Antibody variants against a HicB-like antitoxin

The target is a HicB-like antitoxin domain-containing protein: MRKVIQFSIYKGDLYYVAEGINIPVVTQGKTLDELINNLKEALQLFLEDEDLSKYDIQTNPAIIANIELNNLIYA

The starting antibody Fv, numbered sequentially along each chain, is the first template: VH: QVQLVQSGAEVKKPGSSVKVSCKASGGSFYKHDVHWVRQAPGQGLEWIGRINPYTGPTNYNQKFKGRATITADKSTSTAYMELSSLRSEDTAVYYCARLRITRTEGSHYWGQGTLVTVSS VL: QIQLTQSPSSLSASVGDRVTITCSASSSVVLFYWYQQKPGKAPKAWIYYTSNLQSGVPSRFSGSGSGTDYTLTISSLQPEDFATYYCQQLSFFRATFGGGTKVEIK

This is the structural model for those sequences.
Amino acid sequence: MRKVIQFSIYKGDLYYVAEGINIPVVTQGKTLDELINNLKEALQLFLEDEDLSKYDIQTNPAIIANIELNNLIYA
Amino acid sequence: QVQLVQSGAEVKKPGSSVKVSCKASGGSFYKHDVHWVRQAPGQGLEWIGRINPYTGPTNYNQKFKGRATITADKSTSTAYMELSSLRSEDTAVYYCARLRITRTEGSHYWGQGTLVTVSS
Amino acid sequence: QIQLTQSPSSLSASVGDRVTITCSASSSVVLFYWYQQKPGKAPKAWIYYTSNLQSGVPSRFSGSGSGTDYTLTISSLQPEDFATYYCQQLSFFRATFGGGTKVEIK
Repeated sequence: MRKVIQFSIYKGDLYYVAEGINIPVVTQGKTLDELINNLKEALQLFLEDEDLSKYDIQTNPAIIANIELNNLIYA
Repeated sequence: QVQLVQSGAEVKKPGSSVKVSCKASGGSFYKHDVHWVRQAPGQGLEWIGRINPYTGPTNYNQKFKGRATITADKSTSTAYMELSSLRSEDTAVYYCARLRITRTEGSHYWGQGTLVTVSS
Repeated sequence: QIQLTQSPSSLSASVGDRVTITCSASSSVVLFYWYQQKPGKAPKAWIYYTSNLQSGVPSRFSGSGSGTDYTLTISSLQPEDFATYYCQQLSFFRATFGGGTKVEIK
């Protein structure tokens, strides 16, 4: 269960924010596409410094992101 | 422990260029963002730009776009910042720094600074 | 893009005084830091992620804030606290700094 990298994604005032749930990484993007690209780079920078087993994360981990959706309109 | 060692002070004439180096030791420099920040005498800190030396992306402060070029050499664990068309107001101490995108302690390291003086 | 407005630009206070420095961002930020710089030296990381003291920083220092408004406080100013303090944010792989607050002892 804790073997994958997990993020929470939400929109702040002017841009999207991705915050790590089980790792201490934060990044931003003006669009979701930009956010995902920035997240990949931020993770690369973090992972080059860190031992993933310290966070109970497997090698070559999948990334799961929970995205907060606001202002949904139900038909 | 990562240490960032910069090249020595330089005196330059207006209109010329300067290239400051920043060599990392005690860690994998080419795998971390390198940021360049300057401080003119009696002034505050001004961000110039950054490079991811592992994958190549750069970003620049708009003020320096067109004049600043940030590069890295993975084989020597050295980043470079080149500033062209120098003016007297470019006189400053230039710092390289490792700034991490994390919520945790211990990620920010600064070089010792390189004084660049632009005078006729 | 994100601008930090730091206030005051300088202040003069006595040993033992409570000192407050503010920093306002032009839009909300998440990663927020404070640095201490003494003349002739590189900046030192002082407070990380808004309110956490770097190792070795005296407990008389504190940080608070969220969104656009952040504060550094020194509860009882000491002679070694004479320095310039900078706020810094990190977003989109970009760093920006406040203009600095020079703290001088009367």

All structures and outcomes here come from computational prediction, and none has been measured in an experiment.

What follows from isoleucine in place of heavy Thr102, leucine in place of light Ser28 and glycine in place of light Phe92? The variant is predicted to be advantageous and becomes the template. Ile102 rests against target Pro24 and Val25, a nonpolar patch that threonine only grazed. Leu28 hydrogen-bonds through its backbone to target Asp13 and Gln28. Gly92 gives up the ring's packing on target Tyr15 and Gln28, but light Ile2, Ser27 and Ser91 take up contacts there. No single substitution can be credited.

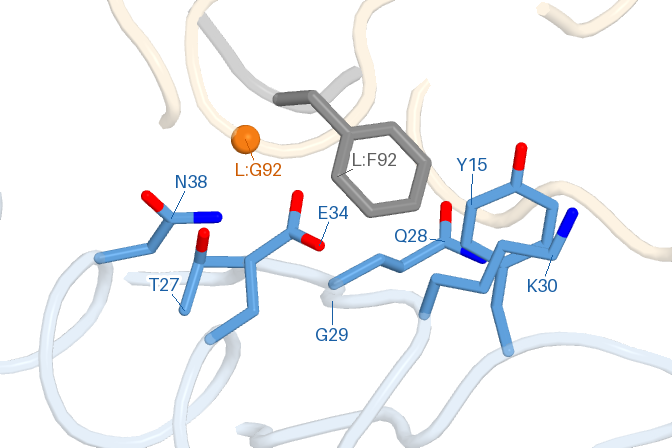
Glycine (orange) in place of light Phe92 (gray), with target residues in blue, including Tyr15, Gln28 and Asn38. Throughout, dashed lines are the polar contacts of just the one model drawn; the text follows the consensus of the predictions, so the two can differ.

How does the template take tyrosine in place of heavy Arg50 and phenylalanine in place of light Leu31? The pair is predicted to be severely damaging, and no reliable complex emerges. Arg50 forms a salt bridge with target Glu41, and Leu31 lies against target Val26. Larger rings may crowd either site.

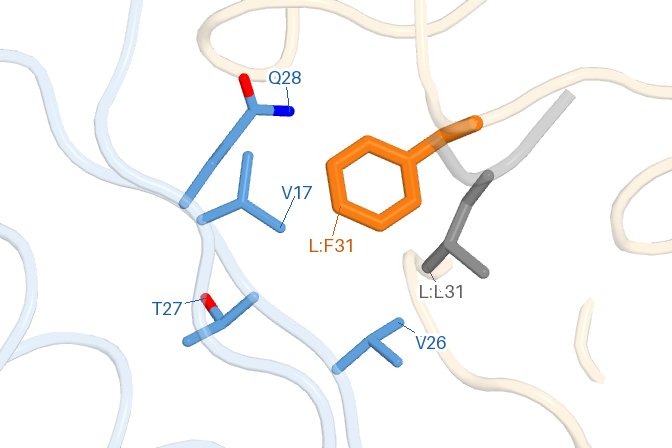
Phenylalanine in place of light Leu31, near target Val17 and Val26.

What about serine in place of heavy Thr55, threonine in place of light Gly92 and arginine in place of light Phe93? This is predicted to be damaging. Ser55 stays peripheral, and Thr92 meets target Tyr15 and Gln28. Phe93 covers target Asn38, Glu41, Ala42 and Leu45, whereas Arg93 engages only the glutamate. The binder shifts, and heavy Arg50 loses its salt bridge. The new charge pair seems a poor exchange for broad packing on the helix.

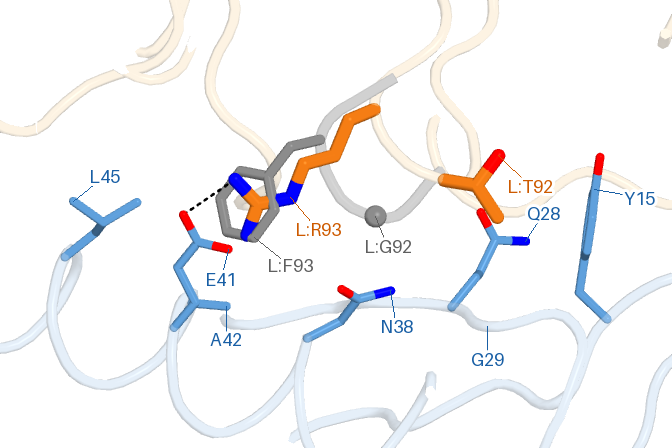
Arginine in place of light Phe93 and threonine in place of light Gly92, with target Tyr15, Gln28 and Glu41.

What happens with histidine in place of heavy Lys31, tyrosine in place of heavy Thr104 and glutamate in place of light Ser91? They are predicted to be tolerated, with no clear gain, so the template stands. His31 still touches target Glu48, though without lysine's hydrogen bond, and Tyr104 keeps the contact with target Pro24. Light position 91 trades target Gln28 for Tyr15.

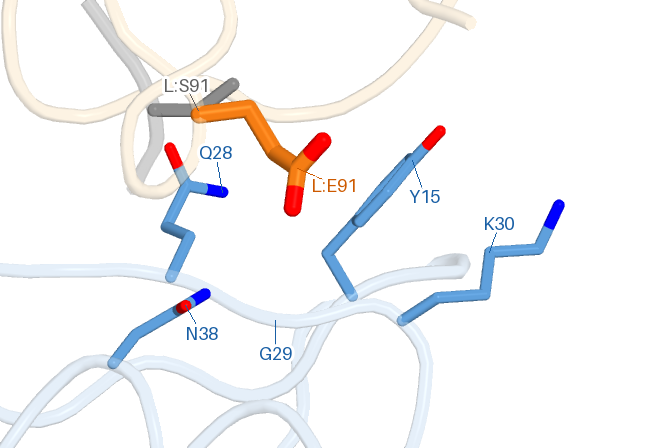
Glutamate in place of light Ser91, near target Tyr15 and Gln28.

How does a variant fare with leucine in place of heavy Lys31, proline in place of heavy Ile101 and threonine in place of heavy Ile102? It is predicted to be very damaging, and its position on the target is uncertain. In the template, the two isoleucines contact target Thr27, Ala42, Pro24 and Val25. Proline may distort their loop while threonine reduces its nonpolar surface. Leucine also cannot make lysine's hydrogen bond to the backbone of target Glu48.

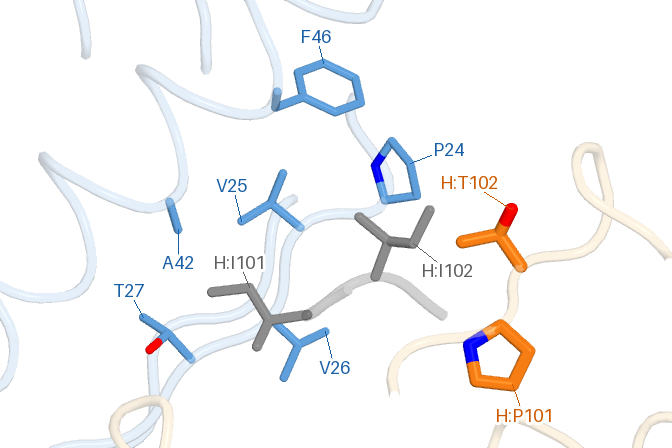
Proline in place of heavy Ile101 and threonine in place of heavy Ile102, overlaid on the template's pose by target Pro24, Val25 and Ala42.

What does tyrosine in place of heavy Arg103 do alone? The substitution is predicted to be tolerated and is not kept. Arginine's hydrogen bonds to the backbone of target Gly20 and Ile23 disappear. Tyrosine retains the backbone pairing with target Pro24 and lies across Pro24, Val25 and Val26, which suggests that these contacts suffice.

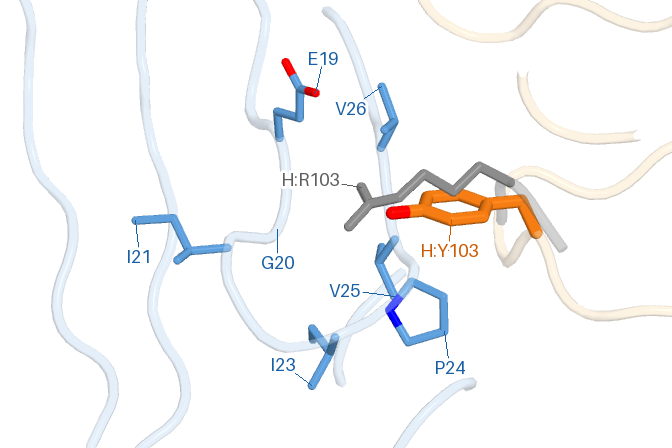
Tyrosine in place of heavy Arg103, with target Gly20, Ile23, Pro24 and Val26.

And threonine in place of heavy Asp33, leucine in place of heavy Arg50 and glycine in place of heavy Arg103? Together they are predicted to be highly damaging, leaving no dependable structure. Threonine removes a negative charge near target Glu41, which should be welcome. However, leucine cannot pair with that glutamate, and glycine has no side chain to cover target Pro24 and Val26. Either loss could contribute.

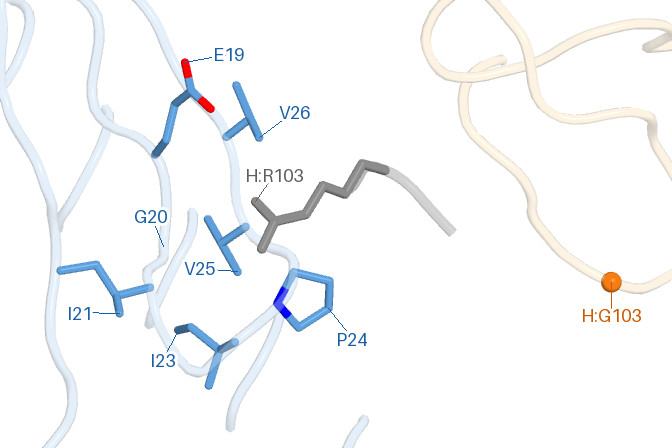
Glycine in place of heavy Arg103, overlaid on the template's pose by target Pro24 and Val26.

What comes of leucine in place of heavy Ile101, glutamine in place of light Ser27 and lysine in place of light Phe93? This variant is predicted to be severely damaging, and its contacts cannot be trusted. Losing the aromatic ring from the target helix is a plausible cause. Altered packing at target Thr27 and Ala42 (from Leu101), or Leu14 and Tyr15 (from Gln27), cannot be excluded.

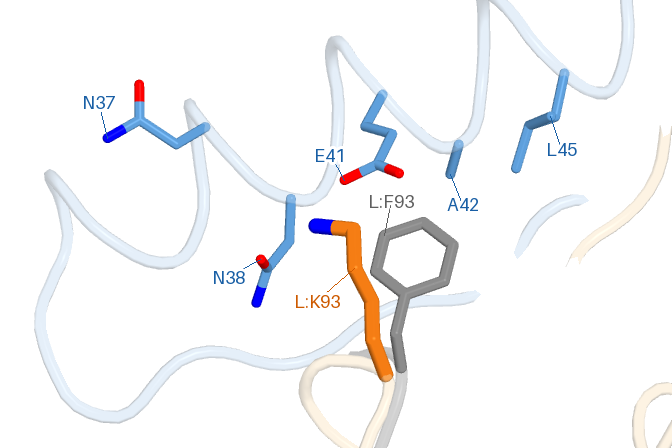
Lysine in place of light Phe93, overlaid on the template's pose by target Asn38, Glu41 and Leu45.

What is the effect of tryptophan in place of light Ser27, asparagine in place of light Val30 and glycine in place of light Phe93? The set is predicted to be very damaging, with no convincing placement of the binder. Val30 normally sits on target Val17 and Val26, where a polar amide probably fits poorly. Glycine removes the ring from the helix, and tryptophan adds bulk beside target Leu14 and Tyr15.

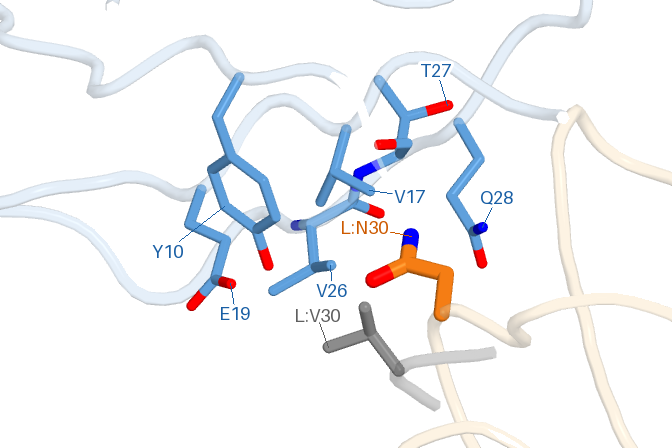
Asparagine in place of light Val30, overlaid on the template's pose by target Val17 and Val26.

How does lysine in place of heavy Arg98 compare? It is predicted to be tolerated, and the template is unchanged. Arginine forms a salt bridge with target Asp49, while the shorter lysine makes no lasting target contact. That bridge appears dispensable.

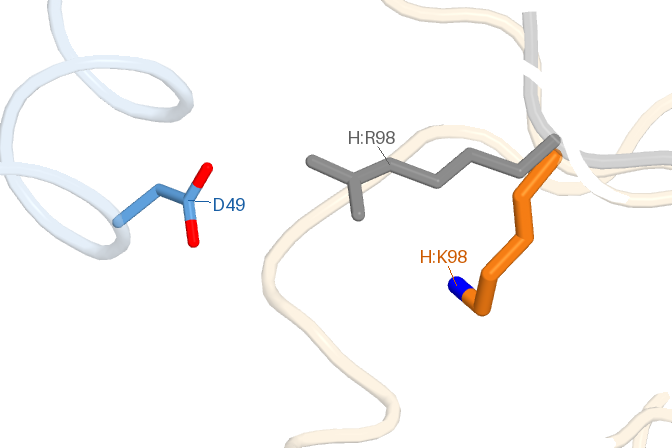
Lysine in place of heavy Arg98, with target Asp49.

What about arginine in place of heavy His32 with asparagine in place of heavy Pro57? Predicted to be advantageous, this pair enters the template. Histidine only leans on target Asp49, whereas arginine forms a salt bridge with it. Asparagine keeps proline's contact with target Glu41 and adds a hydrogen bond. Both suit acidic partners and may outweigh the lost bridge between heavy Arg100 and target Glu50, though their shares are unknown.

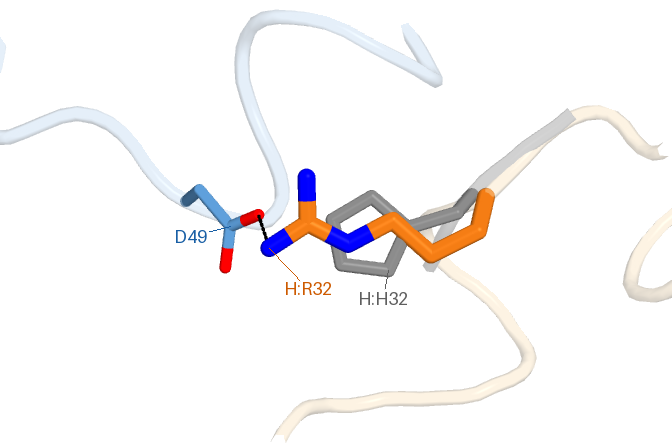
Arginine in place of heavy His32, with target Asp49.

What happens with histidine in place of heavy Tyr30 and aspartate in place of heavy Arg50? The combination is predicted to be highly damaging. Neither new residue holds a target contact. Tyr30 only brushes target Gln44 and Leu45, so the likelier cause is Asp50, which replaces the partner of target Glu41 with a like charge.

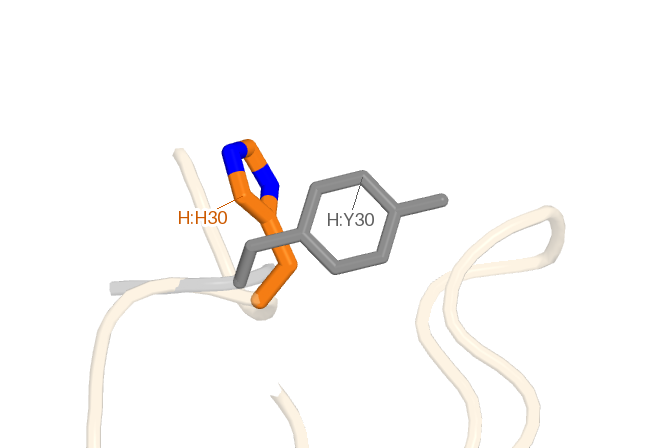
Histidine in place of heavy Tyr30, with no target residue near enough to draw.

How does glutamine in place of heavy Ile101 fare? It is predicted to be advantageous and is carried into the template. Both residues pair their backbone with that of target Val26. Isoleucine contacts target Ala42 and Leu45, while glutamine lies against target Thr27 and hydrogen-bonds to it. This polar match probably helps, as may the return of the bridge from heavy Arg100 to target Glu50.

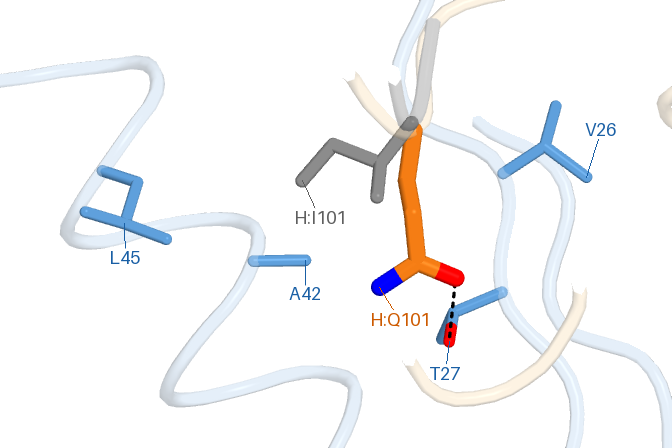
Glutamine in place of heavy Ile101, with target Val26, Thr27, Ala42 and Leu45.

What does histidine in place of heavy Asn57 do? The exchange is predicted to be tolerated, with little difference, so asparagine stays. Each side chain touches target Glu41 and hydrogen-bonds to it, suggesting that either donor serves.

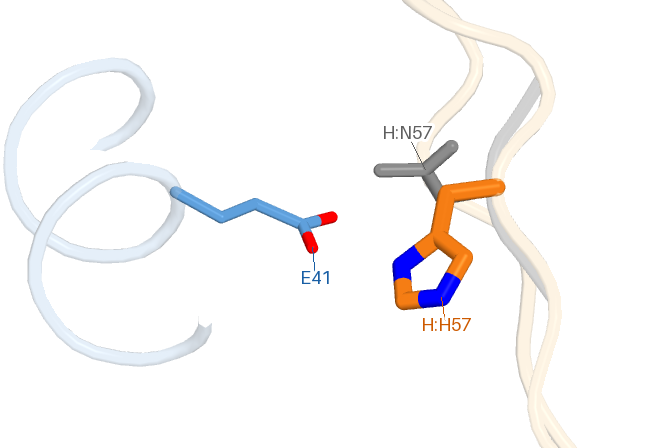
Histidine in place of heavy Asn57, with target Glu41.

What follows from serine in place of heavy Asn52, tyrosine in place of heavy Arg100 and threonine in place of light Ser27? The variant is predicted to be damaging. The shorter Ser52 loses the hydrogen bond to target Glu41 and hardly reaches target Leu45. Tyr100 forfeits the salt bridge with target Glu50. New contacts from Thr27 to target Leu14, and from heavy Tyr54 and Thr55 to the helix, apparently do not compensate.

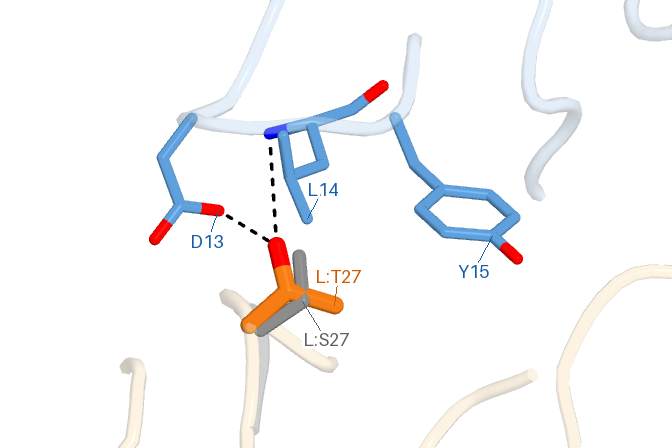
Threonine in place of light Ser27, with target Asp13, Leu14 and Tyr15.

How does the template take histidine in place of heavy Arg50 and asparagine in place of light Ser27? The pair is predicted to be tolerated and is not adopted. Asn27 exchanges a hydrogen bond to target Asp13 for contact with target Leu14. His50 loses the salt bridge to target Glu41, but heavy Asp33 is no longer close to that glutamate, which may offset the loss. The missing bridge alone therefore seems insufficient to explain the other variants at heavy position 50.

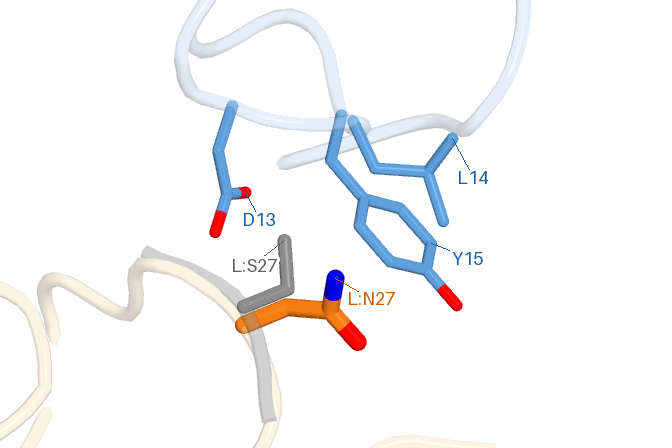
Asparagine in place of light Ser27, with target Asp13, Leu14 and Tyr15.

The best design, predicted to be far better than the start, carries heavy Arg32, Asn57, Gln101 and Ile102 with light Leu28 and Gly92: VH: QVQLVQSGAEVKKPGSSVKVSCKASGGSFYKRDVHWVRQAPGQGLEWIGRINPYTGNTNYNQKFKGRATITADKSTSTAYMELSSLRSEDTAVYYCARLRQIRTEGSHYWGQGTLVTVSS VL: QIQLTQSPSSLSASVGDRVTITCSASSLVVLFYWYQQKPGKAPKAWIYYTSNLQSGVPSRFSGSGSGTDYTLTISSLQPEDFATYYCQQLSGFRATFGGGTKVEIK

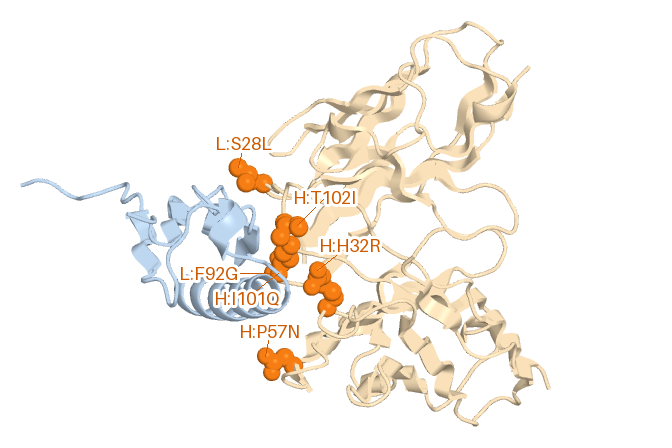
The whole final complex, with the target pale blue, the binder pale orange and side chains that differ from the start as orange spheres.

The predictions favor a heavy-chain loop that pairs its backbone with target Pro24 and Val26. Within it, they favor glutamine at 101 to bond with target Thr27, the only gain traced to a single substitution, along with nonpolar isoleucine at 102 and a large residue, arginine or tyrosine, at 103. On the light chain, they favor keeping Val30 and Leu31 against target Val26 and Phe93 across the helix, while Gly92 shows that its position needs no bulk.

Along the target's acidic stretch, the predictions favor hydrogen-bond donors at heavy 52 and 57 for Glu41, and arginines at heavy 32 and 100 for Asp49 and Glu50. Heavy 50 accepts arginine or histidine. They disfavor aspartate, leucine or tyrosine there, proline at heavy 101, glycine at heavy 103, asparagine at light 30, and a basic residue or glycine at light 93, although each of these cautions rests on variants with several substitutions.